# Side-chain swaps in a minibinder for an MPN domain protein

The target is an MPN domain-containing protein from Rhodobacterales, possibly just one domain of it.

Target sequence: MDRPDLHFTSEAGATVTVTAKAFATMAEFAGKRSQRETGGILIGHYSDDLTSARIETASDEPPDSRAGRTWFVRGQVGLAGILEQAWREGRYYLGEWHSHPGASPAPSGQDLSAIAKMARHPTFMCHRPILVIIGGNFPQRPLVSATLAGKTGLTTRLSSALYCDKDERLLR

Starting 75-residue minibinder: NKKEAENEFEEKQRELRERAYDEGMSHDEVMEEFEELKEEFKEKMRENGLANSEDEMRSTVEELTALFFMMMPRR

A model of the two together, with the target as the first chain:
Amino acid sequence: MDRPDLHFTSEAGATVTVTAKAFATMAEFAGKRSQRETGGILIGHYSDDLTSARIETASDEPPDSRAGRTWFVRGQVGLAGILEQAWREGRYYLGEWHSHPGASPAPSGQDLSAIAKMARHPTFMCHRPILVIIGGNFPQRPLVSATLAGKTGLTTRLSSALYCDKDERLLR
Amino acid sequence: NKKEAENEFEEKQRELRERAYDEGMSHDEVMEEFEELKEEFKEKMRENGLANSEDEMRSTVEELTALFFMMMPRR
Repeated sequence: MDRPDLHFTSEAGATVTVTAKAFATMAEFAGKRSQRETGGILIGHYSDDLTSARIETASDEPPDSRAGRTWFVRGQVGLAGILEQAWREGRYYLGEWHSHPGASPAPSGQDLSAIAKMARHPTFMCHRPILVIIGGNFPQRPLVSATLAGKTGLTTRLSSALYCDKDERLLR
Repeated sequence: NKKEAENEFEEKQRELRERAYDEGMSHDEVMEEFEELKEEFKEKMRENGLANSEDEMRSTVEELTALFFMMMPRR
């Protein structure tokens, strides 16, 4: 049985959905690496008006990634192939994810600086990368945060929707 | 030189991204043109001896390829 999707919103009306599949994937990868952070990239779609994003896939960590218990630096090996395949399927890079094992999913200042730096890059035209952090205890009791980075480098922490489908209350 | 070849490849990537957005290129059309750019870059690097190893070539191409798709405009 599939778990329900996770829904996040801003007061300005931006929404991010993390599909149950993408969430399960992040929880699985994080659970395999309980003594350090891990992470990868997020892939999916934006709505036509660019106010909503649907995260459909989360990658495993590239083998050249580096991590400790409280930090993660994503590598790049294998991402080209992942992104090429996503493109053939009509899907797009949406942002980054990483884990905070046994800890709050709140982004650190370093986490916010990294995603903001990507958003400010001149060649990331009209792009608003999403940062998803999975914390807590994997896979049974994960906690999740989502943050949007804007072109000016401003980051916005999103609120989880209280009710997203039949199992929404369990995701609070 | 190597930096000039990389800059040219990146410039052609940017031009392709802009055209894909402005002209509504299909995903297949973008993929075909990007593959041509990638092969052109590899050939230029090999012909001019601009990569220190095949591993360096592969790593550079993979990094620039990932950036291309990360920078594609939303549709």

The site includes a target helix bearing Leu79, Ala80, Leu83, Glu84 and Trp87, strand residues such as Tyr46 and Tyr93, and a loop from Thr123 to Cys126. All structures and binding changes here are computed, and none is confirmed by measurement.

Every swap is in the binder. Each mutant is built from and compared with the parent, the best design so far.

## Methionine 71 to asparagine

Met71, ending the binder's third helix, rests against target Thr123 and Phe124. True or false: asparagine here would cost some binding.

Result: False; predicted binding improves, and this becomes the parent. Asn71 hydrogen-bonds to the backbone of target Thr123 and Met125 while touching Phe124 and Met125. A short amide probably suits this loop's available backbone better than a greasy chain does.

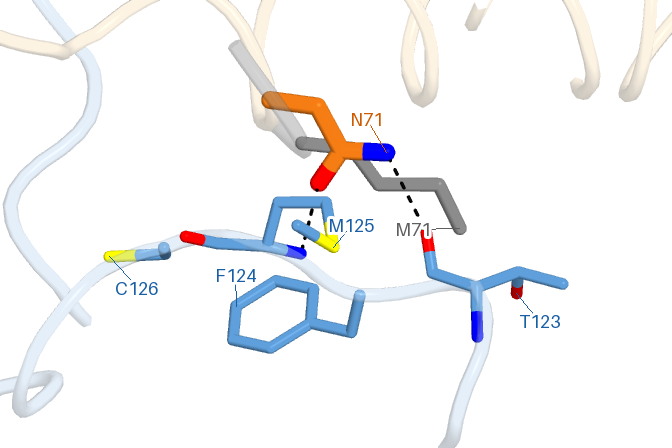
Methionine 71 (gray) to asparagine (orange), with target residues Thr123 to Cys126 in blue. These views use one predicted model apiece and draw its polar contacts as dashes; the text follows the consensus of the predictions, so the two can differ.

## Proline 73 to glutamine

Pro73, in the binder's tail, only grazes target Tyr92. Any benefit from glutamine?

Result: Yes, a predicted benefit, and the swap is kept. Gln73 hydrogen-bonds to the target's Tyr93 backbone and lies against Met125 and Cys126. It likely helps by supplying the reach and hydrogen-bond donor that proline lacks.

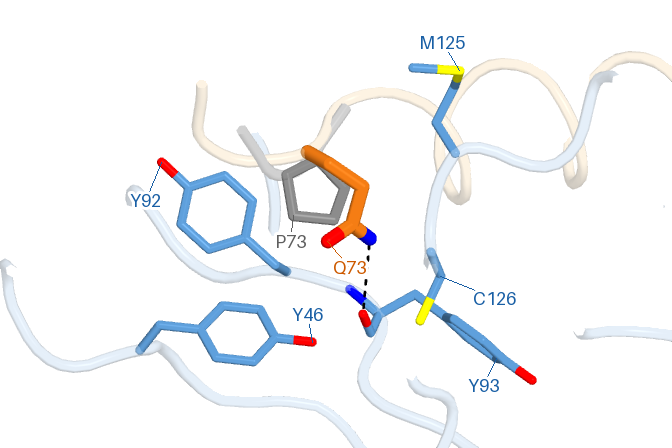
Proline 73 to glutamine, with target Tyr46, Tyr93, Met125 and Cys126.

## Phenylalanine 69 to isoleucine

Phe69, in the third helix, sits against target Leu83, Glu84 and Trp87. Is binding lower or higher with isoleucine?

Result: Much lower, by prediction. Ile69 touches the same residues, but binder Ala66 loses target Leu79 and binder Gln73 loses Met125. Branching close to the backbone may fit poorly here and unsettle the neighbors.

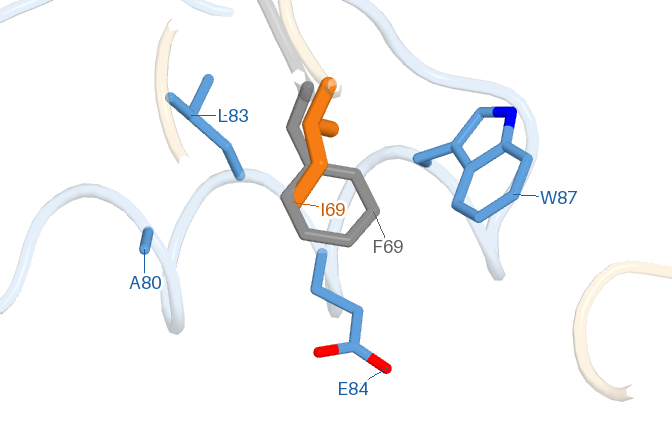
Phenylalanine 69 to isoleucine, with target Leu83, Glu84 and Trp87.

## Methionine 31 to leucine

Met31, in the second helix, contacts target Glu84 and Trp87. True or false: leucine would weaken binding.

Result: False; predicted binding holds about level, and the parent stays. Leu31 keeps those contacts and adds target Arg88, while binder Asp28 loses its salt bridge to that arginine. Either hydrophobic side chain seems adequate.

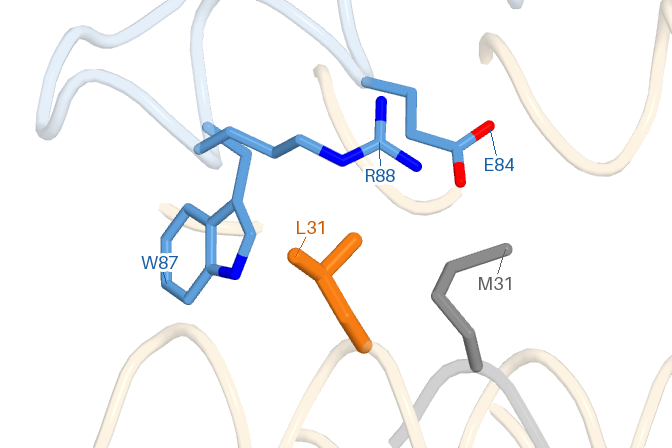
Methionine 31 to leucine, with target Glu84, Trp87 and Arg88.

## Histidine 27 to tyrosine

His27, also in the second helix, leans on target Trp87 and Arg88. Does tyrosine bring any benefit?

Result: No predicted benefit or harm. Tyr27 keeps those neighbors and hydrogen-bonds to target Glu84, but binder Asp28 loses its salt bridge and binder Met31 leaves Trp87. Gains and losses may cancel.

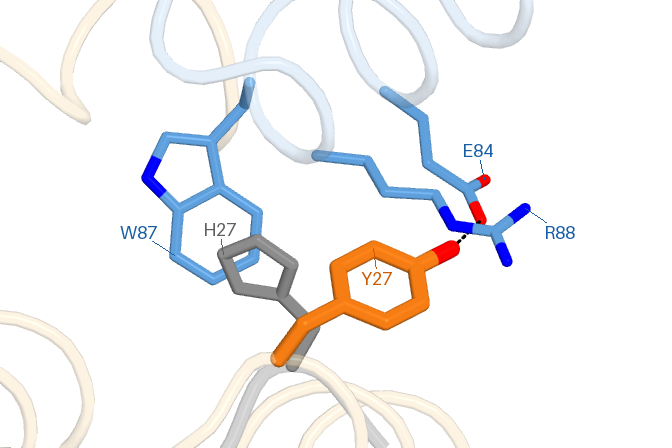
Histidine 27 to tyrosine, with target Glu84, Trp87 and Arg88.

## Phenylalanine 69 to arginine

Back to the ring that meets target Leu83, Glu84 and Trp87. Does binding fall or rise with arginine?

Result: It is predicted to fall sharply, and no reliable bound structure emerges. Although Glu84 offers an opposite charge, placing a charge beside Leu83 and Trp87 is probably too costly.

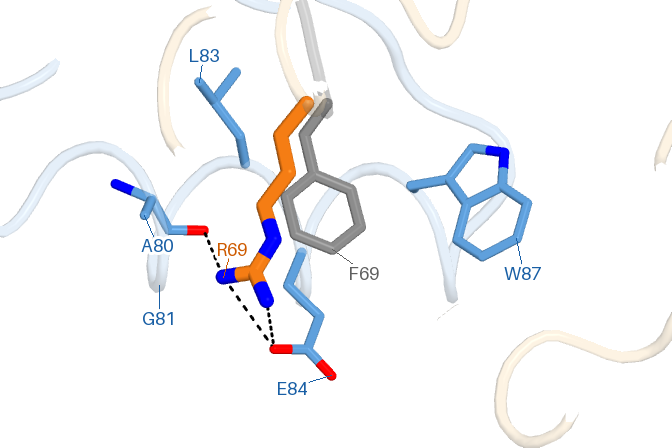
Phenylalanine 69 to arginine, with target Ala80, Leu83, Glu84 and Trp87.

## Glutamate 62 to leucine, phenylalanine 69 to alanine

Glu62, in the third helix, touches target Val77 and hydrogen-bonds to the Gly78 backbone. Phe69 covers the target helix around Leu83. True or false: these swaps would cost binding.

Result: True; the predicted loss is large, with no dependable placement on the target. Leucine cannot make glutamate's hydrogen bond and alanine lacks the ring's bulk, so either or both could be responsible.

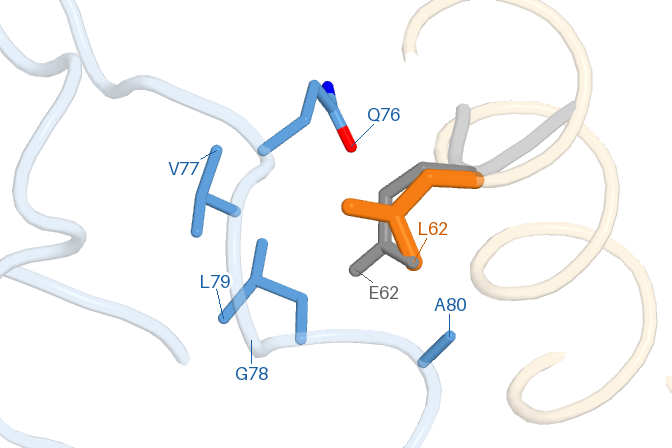
Glutamate 62 to leucine, with the mutant laid onto the parent's pose beside target Gln76 to Ala80.

## Threonine 65 to valine

Thr65, in the third helix, touches target Ala80. Anything to gain from valine?

Result: No, it is a predicted liability. Val65 still meets Ala80, though binder Leu67 loses target Phe124. The contacts don't clearly explain why replacing a hydroxyl with a methyl hurts.

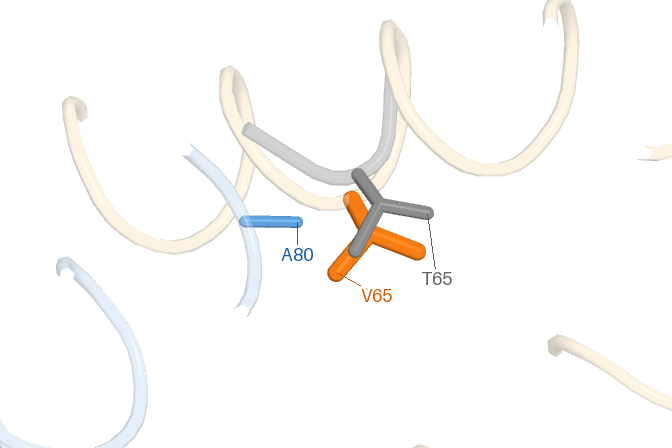
Threonine 65 to valine, with target Ala80.

## Alanine 66 to aspartate, methionine 70 to tyrosine

On the third helix, Ala66 nestles against target Leu79 and Ala80, and Met70 reaches Leu83, Tyr93 and Phe124. Is binding lower or higher after both swaps?

Result: Far lower in the prediction, which cannot settle on a complex. Aspartate brings charge to a nonpolar patch and tyrosine may crowd its neighbors, but their effects cannot be separated.

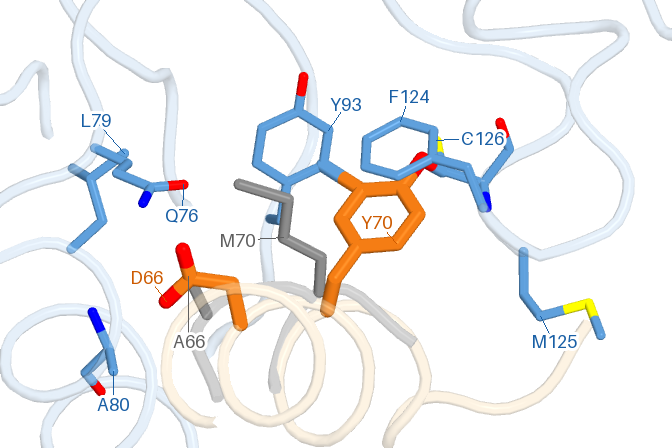
Alanine 66 to aspartate and methionine 70 to tyrosine, with target Leu79, Ala80, Tyr93 and Phe124.

## Histidine 27 to tryptophan

The parent's His27 lies beside target Trp87 and Arg88. True or false: tryptophan would give up some binding.

Result: True, predicted binding drops. Trp27 keeps those contacts and hydrogen-bonds to the Trp87 backbone, so contacts alone don't account for it. Since tyrosine is tolerated, the double ring may simply be too bulky.

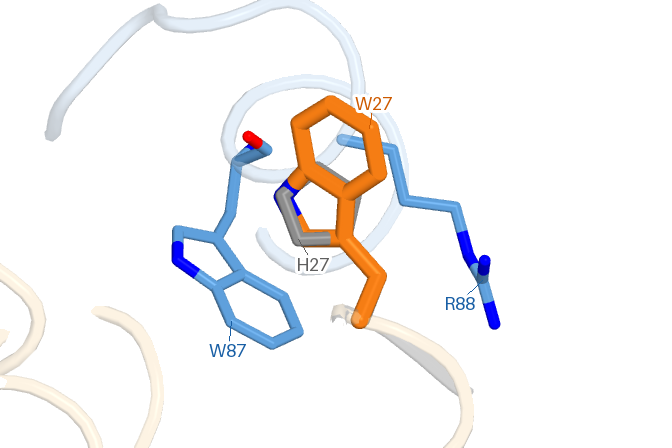
Histidine 27 to tryptophan, with target Trp87 and Arg88.

## Glutamate 62 to tyrosine, methionine 72 to leucine

Glu62 meets target Val77 and the Gly78 backbone, while Met72, in the tail, touches target Trp87. Any benefit from this pair?

Result: None. Predicted binding is far worse, with no trustworthy bound arrangement. This is another failing pair that removes Glu62, which hints that it matters, though Leu72 could also be to blame.

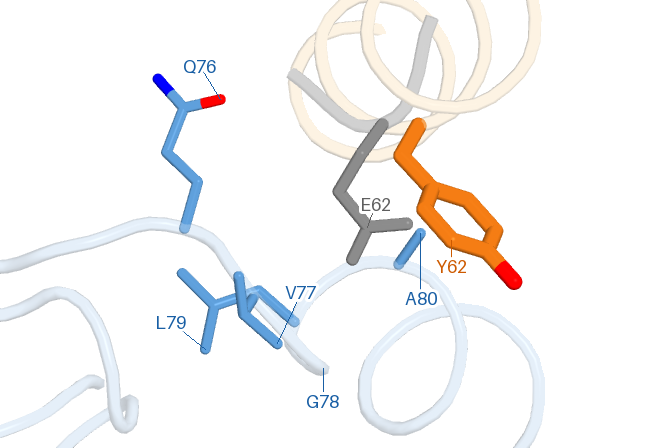
Glutamate 62 to tyrosine, with target Gln76 to Ala80.

## Phenylalanine 69 to leucine

Phe69 still faces target Leu83, Glu84 and Trp87. Does leucine lower or raise binding?

Result: Neither; the prediction is essentially the same, and the parent stays. Leu69 keeps those contacts and adds target Ala80, so a ring appears optional. Leucine branches farther from the backbone than isoleucine and favors helices more, which may explain their different fates.

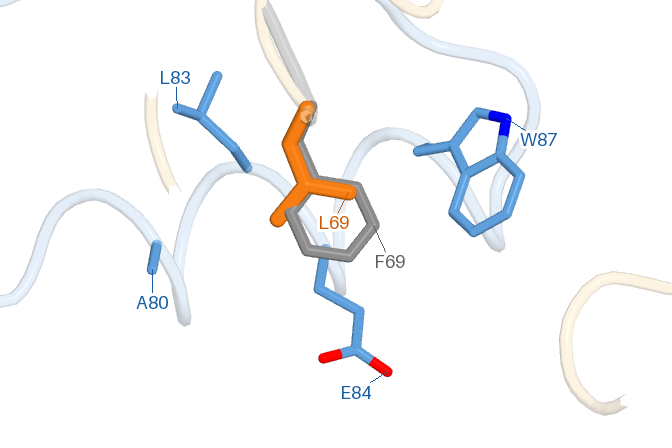
Phenylalanine 69 to leucine, with target Ala80, Leu83, Glu84 and Trp87.

## Glutamate 10 to lysine, glutamate 63 to lysine

Glu10, in the first helix, just brushes target Thr123, and Glu63, in the third, contacts target Gln76. True or false: reversing both charges would cost binding.

Result: False; predicted binding is retained, without improvement. Each lysine only skims the same target residue, suggesting that charge matters little at these edges.

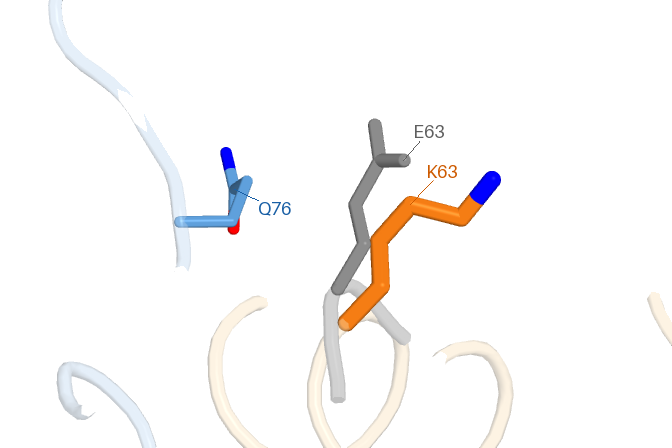
Glutamate 63 to lysine, with target Gln76.

## Phenylalanine 69 to tyrosine, arginine 74 to proline

Phe69 lies on target Leu83, Glu84 and Trp87. The binder's Arg74, in the tail, forms a salt bridge with target Asp48, hydrogen-bonds to the Ser47 and Asp48 backbone, and touches Leu50 and Tyr92. Do these swaps offer any benefit?

Result: Yes, a predicted gain, making this the parent. Tyr69 keeps the ring's contacts. Pro74 gives up the polar links and sits against target Tyr46, Leu50 and Tyr92, while binder His27 gains hydrogen bonding to the Trp87 backbone. Proline may stiffen the tail against a hydrophobic patch, but neither swap can be credited alone.

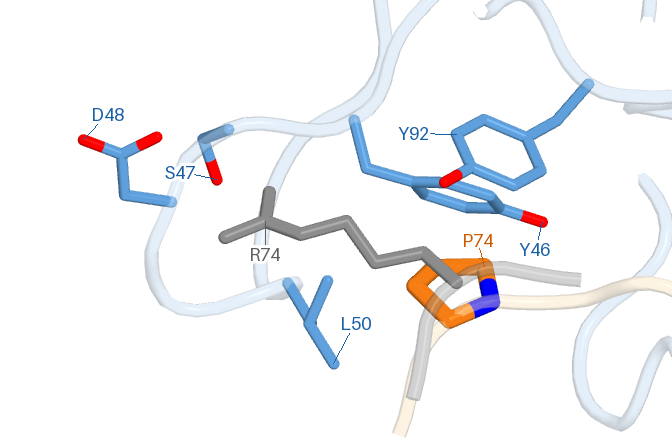
Arginine 74 to proline, with target Tyr46, Ser47, Asp48, Leu50 and Tyr92.

## Alanine 66 to proline, asparagine 71 to glutamate

Ala66 touches target Leu79 and Ala80, and Asn71 hydrogen-bonds to the target's Thr123 and Met125 backbone. Is binding lower or higher with this pair?

Result: Much lower, as modelled. Pro66 keeps its neighbors, but Glu71 touches the loop without hydrogen-bonding to it, and binder Glu62 and Glu63 lose their target contacts. Proline may distort the helix, and glutamate cannot donate hydrogen bonds as an amide does; either could contribute.

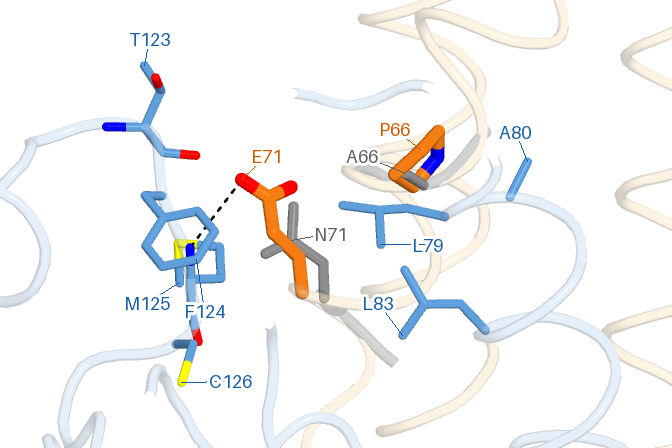
Alanine 66 to proline and asparagine 71 to glutamate, with target Leu79, Ala80 and Thr123 to Cys126.

## Methionine 70 to isoleucine

Met70 sits among target Leu83, Tyr93 and Phe124. True or false: isoleucine would cost binding.

Result: False; predicted binding is about unchanged, so the parent stays. Ile70 meets the same residues, although binder Leu67 and Gln73 each lose some contact with the target loop. A similarly sized hydrophobic side chain seems sufficient.

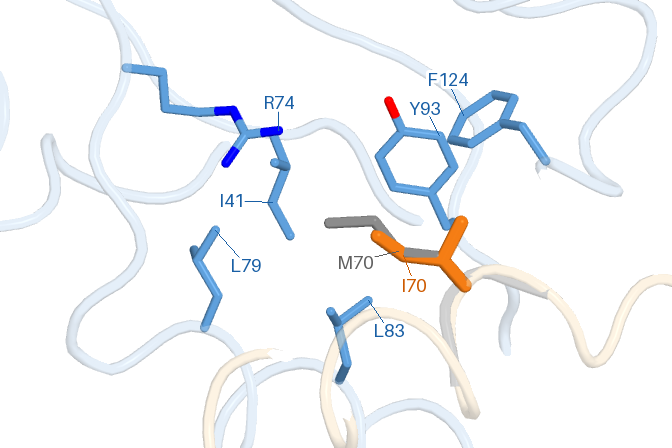
Methionine 70 to isoleucine, with target Leu79, Leu83, Tyr93 and Phe124.

## What this target wants

The best design carries Tyr69, Asn71, Gln73 and Pro74. It is predicted to bind far better than the start, through a confidently modelled interface.

Final sequence: NKKEAENEFEEKQRELRERAYDEGMSHDEVMEEFEELKEEFKEKMRENGLANSEDEMRSTVEELTALFYMNMQPR

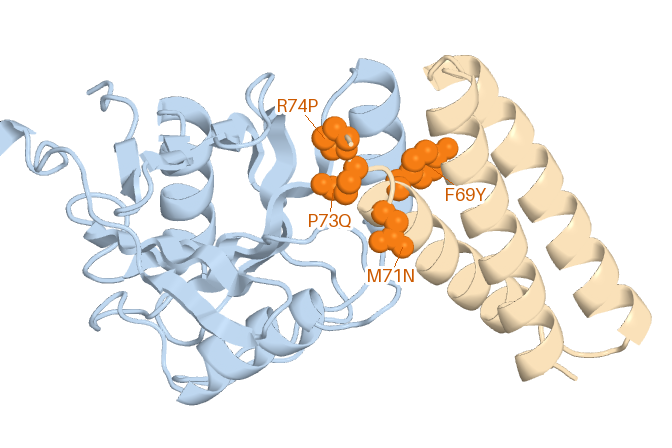
The final complex, with the target in pale blue, the binder in pale orange and side chains that differ from the start as orange spheres.

The predictions favor hydrophobic cover for the target helix, especially Leu83 and Trp87. On the binder, that means phenylalanine, leucine or tyrosine at 69, methionine or isoleucine at 70, methionine or leucine at 31, and histidine or tyrosine at 27.

Beside that core, they favor amides that reach target backbone: Asn71 for Thr123 and Met125, and Gln73 for Tyr93. Pro74 suits the patch around target Tyr46, though its gain comes only in company with Tyr69.

They disfavor isoleucine or arginine at binder position 69, tryptophan at 27 and valine at 65. Keeping binder Glu62 and the small Ala66 also looks prudent, although the evidence for both comes from paired swaps.